# Mutating a minibinder against a SocA-like antitoxin

The target is an antitoxin SocA-like Panacea domain-containing protein from Pseudomonadota.

Target sequence: MTIKSLSAAKKLCELSEWKFSNLVVQKILYIAHMVHLTKFDKPLVHENFEAWDYGPVLPIVYGHLKPFGANPVGNVFRGIPNAEGEEEIEVLTAAVASLSNRRPGDLVAMTHREGGAWAKHYSPERKGIIIPNDDIIAEYRDIVNGR

Starting binder: EEEEEEEEEEEEETKLFFFILPYFFLKIRLEKLIKKLEEDDEGKNSGEIAKKAEELLKIADEIIKEIKKDPKMFQAFIKALDKLEEIYNELEKQ

Co-folded model of the target and the binder:
Amino acid sequence: MTIKSLSAAKKLCELSEWKFSNLVVQKILYIAHMVHLTKFDKPLVHENFEAWDYGPVLPIVYGHLKPFGANPVGNVFRGIPNAEGEEEIEVLTAAVASLSNRRPGDLVAMTHREGGAWAKHYSPERKGIIIPNDDIIAEYRDIVNGR
Amino acid sequence: EEEEEEEEEEEEETKLFFFILPYFFLKIRLEKLIKKLEEDDEGKNSGEIAKKAEELLKIADEIIKEIKKDPKMFQAFIKALDKLEEIYNELEKQ
């Protein structure tokens, strides 16, 4: 079973020792979700990513972390269940290890890949646009196959 | 011309990045397996399996070094990591 996005965000922040901003949390969760979909044929998080101006976002996580603005997020997860799935924790651990030293702009650029899942759906004139998981899987496969 | 070359470097860095995440995923799983086998002395072939897992980890580390030197070989190296993951899955079943 997938995990709730707030539990995934909680684990990600714990693994990263609370150094990430809301923006960075969103991008790392998206990339971890993409890898989890392709490795396990199951979504990492239960909720859908939406196509926002600065890349994919989980709205419930965004709203939860919004008070910190651009600052590193603090522990606002005291009522949120811990992530317990081994596969989910492994993907989040790998994502933090891989992505911790990337600039926020680099992470945004990675999610804006031409022909990618975000780019196919994003419109500045619409809100609440869901990025289908099937398109996220397709983008990862294109990257791996050199397309 | 400089813009075209800069875009090519940025795209190669992005591809390398998506390679690095699967590498860390495999590395974490191998390290967990090795530690489990060292702590759980009850497995019949624990020492042999741990040695094979350590060999896989060394091979994965070499692949990462090589792809950083020659990113054009991205697909060959991703296939190599996929094979290591298959071997890991067989070791875990033991």

Every structure and effect on binding described here is a computed prediction, not a measurement.

## K15R

K15R likely makes the binder neither tighter nor looser than the template, the best design so far. The binder's K15, on helix 1, only grazes target G146, and arginine keeps the charge without finding a lasting partner. The starting design remains the template.

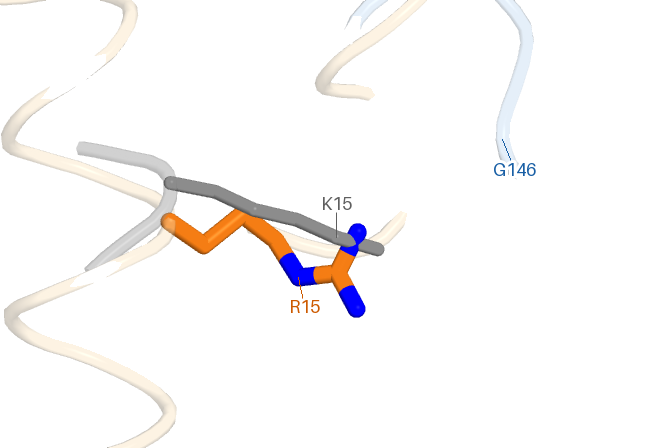
K15R near target G146, with the old side chain gray, the new one orange and the target blue. In every panel, a dashed line is a polar contact in that particular model; only those that persist from model to model count as bonds in the text.

## L21Y

The L21Y mutant's predicted grip is looser than before. The binder's L21 nestles against target V35, A94, A95 and S98, a spot that may be too cramped for tyrosine. The mutant cannot be placed reliably on the target, so crowding is only an inference.

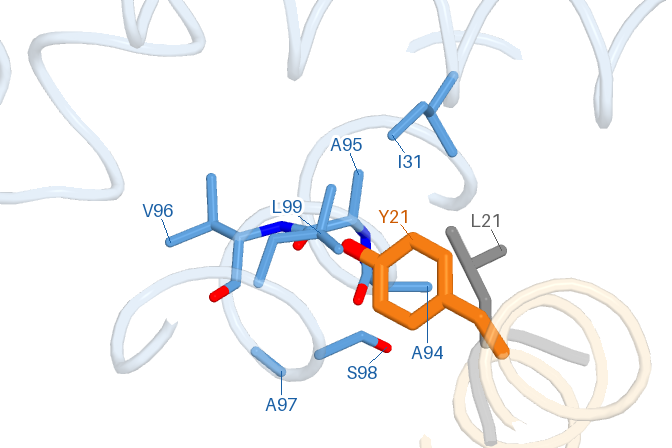
L21Y overlaid on the template's pose, near target A94, A95 and S98.

## I28T/F74Y

Computationally, I28T/F74Y binds less favorably than the template. The binder's I28 rests on target T93 and A94, while its F74, on helix 3, meets target V144. Both mutations add a hydroxyl to a greasy contact, but the mutant's position is uncertain and either could be responsible.

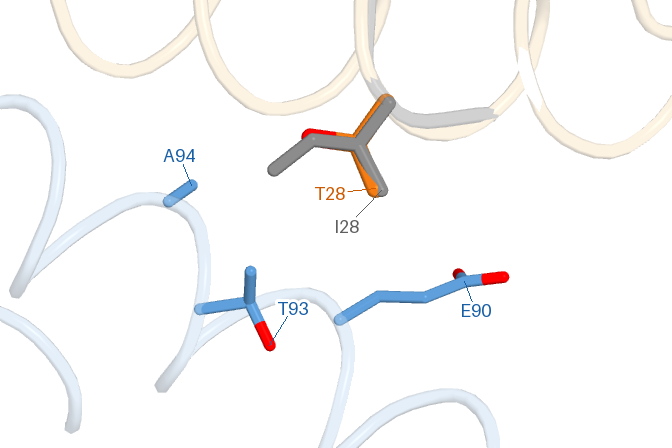
I28T overlaid on the template's pose, near target E90, T93 and A94.

## E10Y

I read the prediction for E10Y as a non-event for binding. The binder's E10 has no stable partner, and tyrosine merely brushes target A109. Binder T14 also settles against target M110, but these additions bring no clear benefit, and E10 stays.

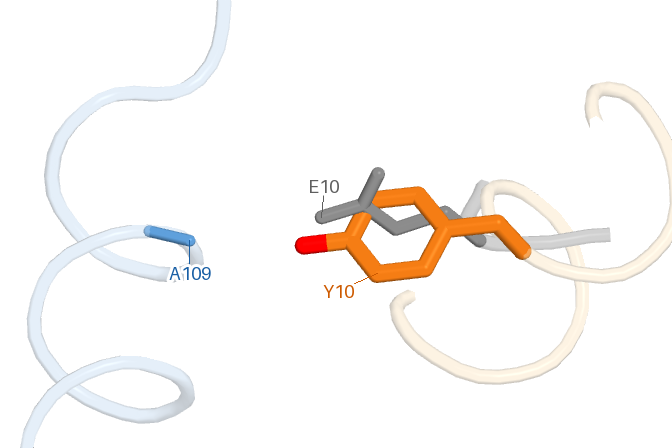
E10Y beside target A109.

## R29Y

With R29Y in place, the binder is expected to bind worse. Its R29 lies against target E90 and forms a salt bridge, a pairing of opposite charges. Neutral tyrosine cannot replace that attraction, which may be why no convincing binding arrangement emerges.

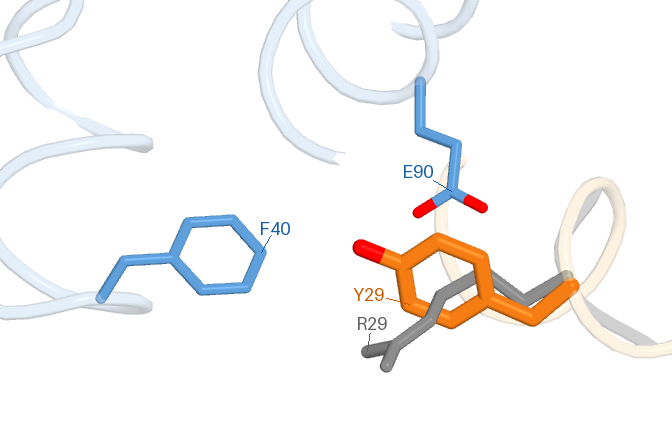
R29Y overlaid on the template's pose, near target F40 and E90.

## E85D

If the binder takes on E85D, the complex is predicted to form just as readily. Its E85, on helix 3, makes a salt bridge with target K39, and the shorter aspartate still reaches that partner. The template is unchanged.

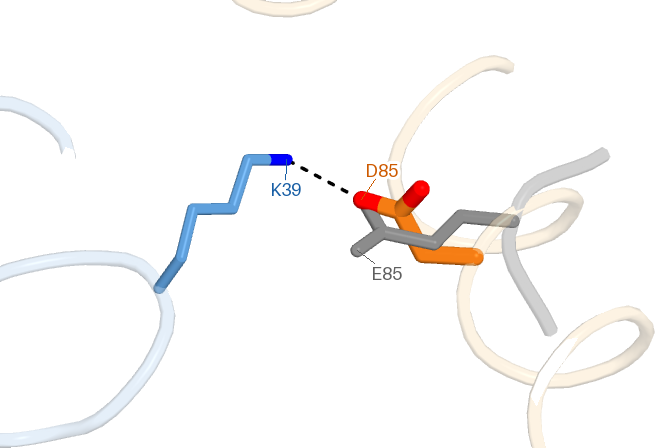
E85D beside target K39.

## I20Q

I20Q leaves predicted binding about as tight as the template's. The binder's I20 leans on target S98, whereas glutamine only skims it. This contact seems to contribute little, and the mutation is not kept.

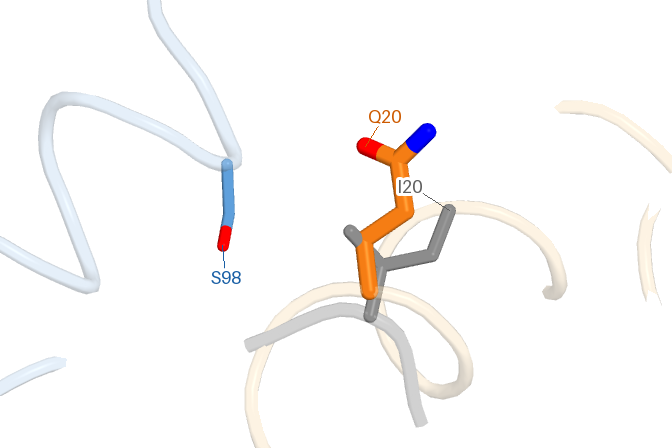
I20Q beside target S98.

## I28S

The I28S mutant has a looser modelled hold on the target. Its placement is unresolved, but small, polar serine probably cannot cover target T93 and A94 as isoleucine does. This fits the I28T/F74Y result and suggests that binder position 28 needs nonpolar bulk.

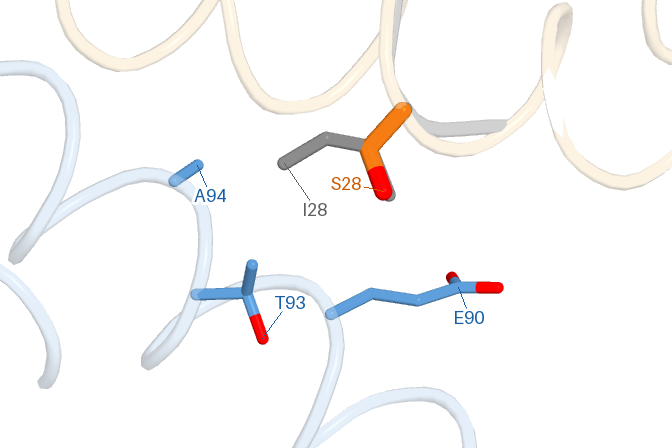
I28S overlaid on the template's pose, near target E90, T93 and A94.

## F18L/R29N

In computed binding, F18L/R29N compares unfavorably with the template. The binder's F18 sits among target M34, M110, Y140 and I143. Leucine offers that hydrophobic cluster less surface, and asparagine removes the charge facing target E90. No dependable complex emerges, and the two effects cannot be separated.

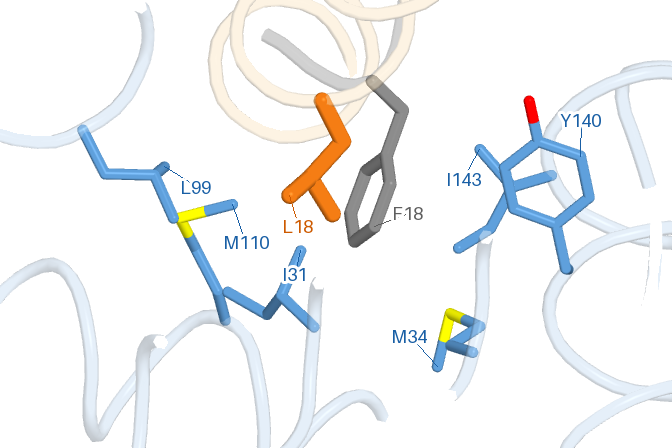
F18L overlaid on the template's pose, near target M34, M110, Y140 and I143.

## F17Y

As I read the prediction, F17Y is a gain for binding. The binder's F17 contacts target I31, L99, R102 and M110. Tyrosine stays against R102 and M110 and adds a hydrogen bond to R102, suggesting that a ring with a polar tip suits this partly charged spot.

Nearby, binder T14 meets target M110, and the backbone of binder F18 hydrogen-bonds to target Y140. This mutant becomes the template.

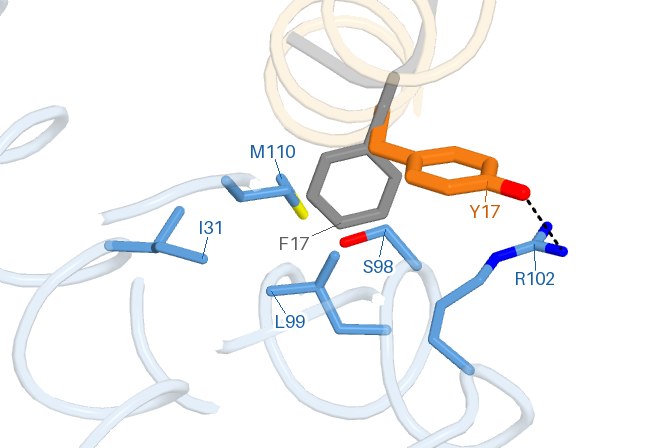
F17Y among target I31, L99, R102 and M110.

## F18D/E85N

With F18D/E85N, the binder is expected to bind far worse than the new template. Aspartate would put a charge in the hydrophobic cluster around binder F18, while asparagine gives up the salt bridge to target K39. Both are plausible costs, though there is no trustworthy structure of the complex to check.

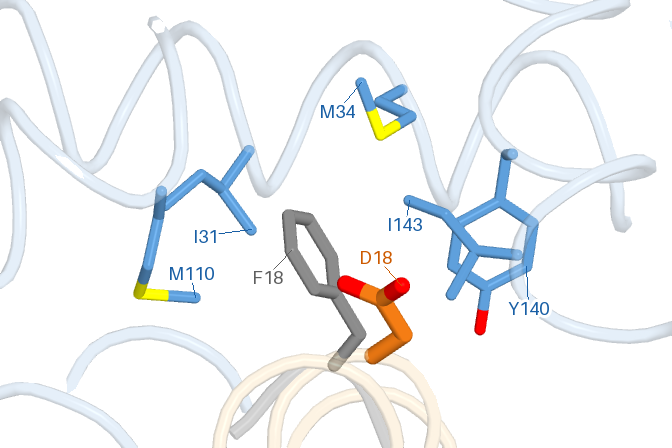
F18D overlaid on the template's pose, near target I31, M34, M110, Y140 and I143.

## L21H/Q75L

Given L21H/Q75L, the complex is predicted to form much less readily, and its geometry is unclear. Histidine brings a polar ring to where binder L21 meets target V35, A94 and A95, echoing L21Y. But replacing binder Q75, which lies against target N145 and G146, may also contribute.

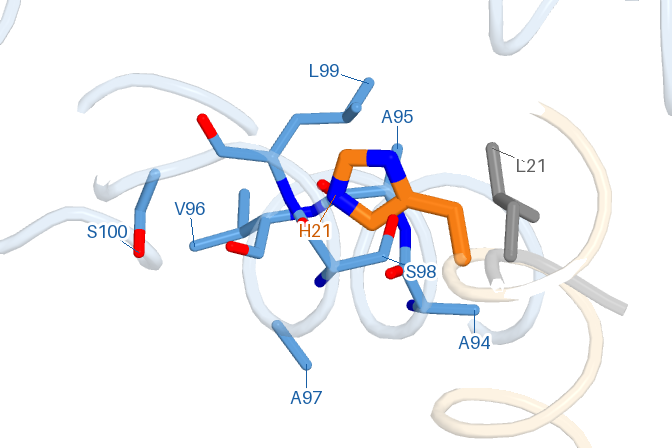
L21H overlaid on the template's pose, near target A94, A95 and S98.

## F18L/F74M

F18L/F74M makes for a looser binder in the prediction. Leucine still touches target M110 and I143 but loses I31, M34 and Y140, including the backbone hydrogen bond. Methionine drops the contact that binder F74 makes with target G146 in this template. An underfilled cluster is a reasonable explanation, although F18L is not tested alone.

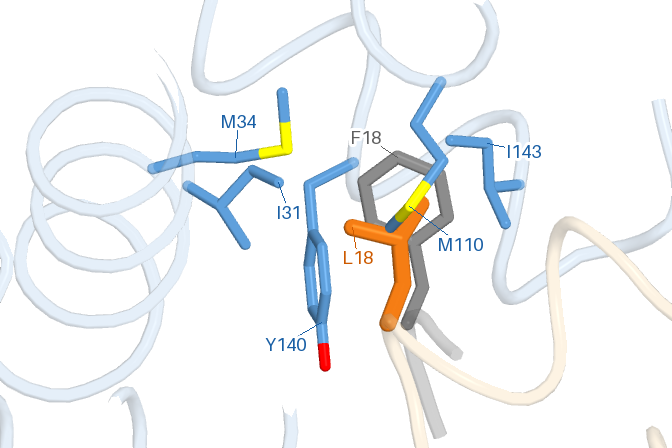
F18L among target I31, M34, M110, Y140 and I143.

## F24W

The F24W mutant's computed grip is weaker than the template's. The binder's F24 lies across target A94, A97 and S98. With tryptophan, the binder docks differently, and this side chain meets target R113 and I143 instead. The larger ring may fit poorly in the original arrangement.

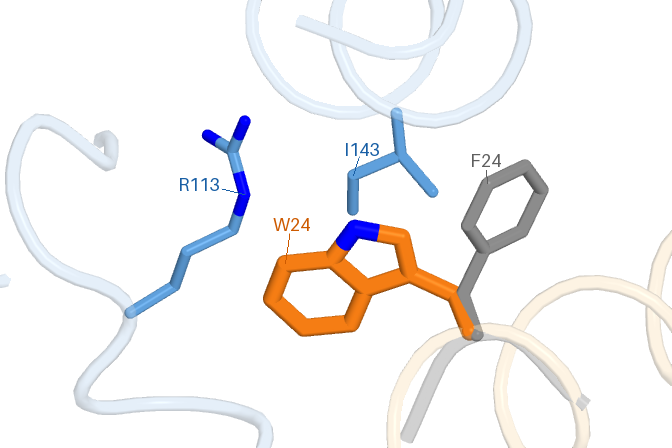
F24W near target R113 and I143, with the template overlaid on the new pose.

## R29A

Computationally, R29A binds far less favorably than the template and has no well-defined placement. Alanine lacks both the reach and the charge to pair with target E90. Together with R29Y, this points to that salt bridge as an anchor.

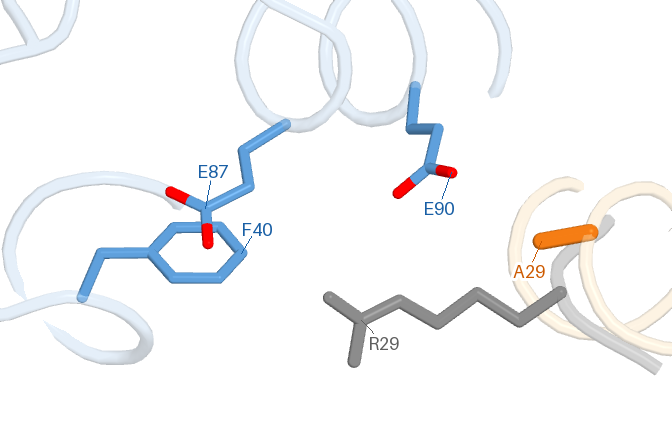
R29A overlaid on the template's pose, near target F40, E87 and E90.

## P22E/Q75E

I see P22E/Q75E as a large predicted gain for binding. The binder's P22 hardly reaches target K39 and Y140. Glutamate forms a salt bridge with K39, hydrogen-bonds to Y140, and rests against Y140 and V144. Removing proline may also steady helix 1. Binder position 75, meanwhile, lets go of target N145 and G146.

Elsewhere, binder E11 gains a salt bridge to target R113, and binder T14 hydrogen-bonds to R113 and touches target A109. The hydrogen bonds that arrived with F17Y disappear, as does binder I20's contact with target S98. The contacts suggest a role for E22, but neither mutation is tested alone. Both are kept.

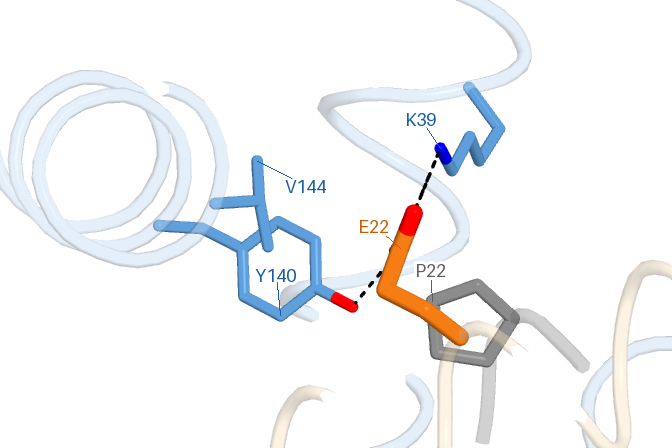
P22E beside target K39, Y140 and V144.

## The final design: F17Y/P22E/Q75E

The best design overall carries F17Y/P22E/Q75E. It is predicted to bind far better than the starting binder, with a confidently modelled interface.

Final sequence: EEEEEEEEEEEEETKLYFFILEYFFLKIRLEKLIKKLEEDDEGKNSGEIAKKAEELLKIADEIIKEIKKDPKMFEAFIKALDKLEEIYNELEKQ

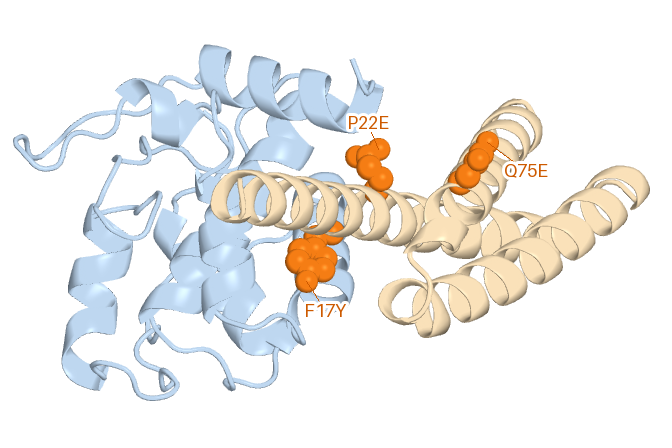
The whole final complex, with the target pale blue, the binder pale orange and the F17Y/P22E/Q75E side chains as orange spheres.

## What this target wants

The predictions favor an interface carried by binder helix 1, with a hydrophobic face of well-matched side chains. F18 fills the target cluster of M34, M110, Y140 and I143, while binder L21, F24 and I28 cover the target helix around A94. Binder F25, never mutated here, extends that face toward target F40 and V91. At binder position 17, tyrosine is preferred to phenylalanine.

Around this core, the predictions favor complementary charges: binder R29 and K32 facing target E90, binder E22 facing target K39, and binder E11 facing target R113. Binder positions 10, 15, 20 and 85 tolerate the single mutations tried.

The changes to avoid in the binder are polar rings at 21, tryptophan at 24, small polar residues at 28 and loss of the arginine at 29. On the less direct evidence of double mutants, the predictions also favor keeping position 18 aromatic and uncharged, and choosing glutamate over proline at 22.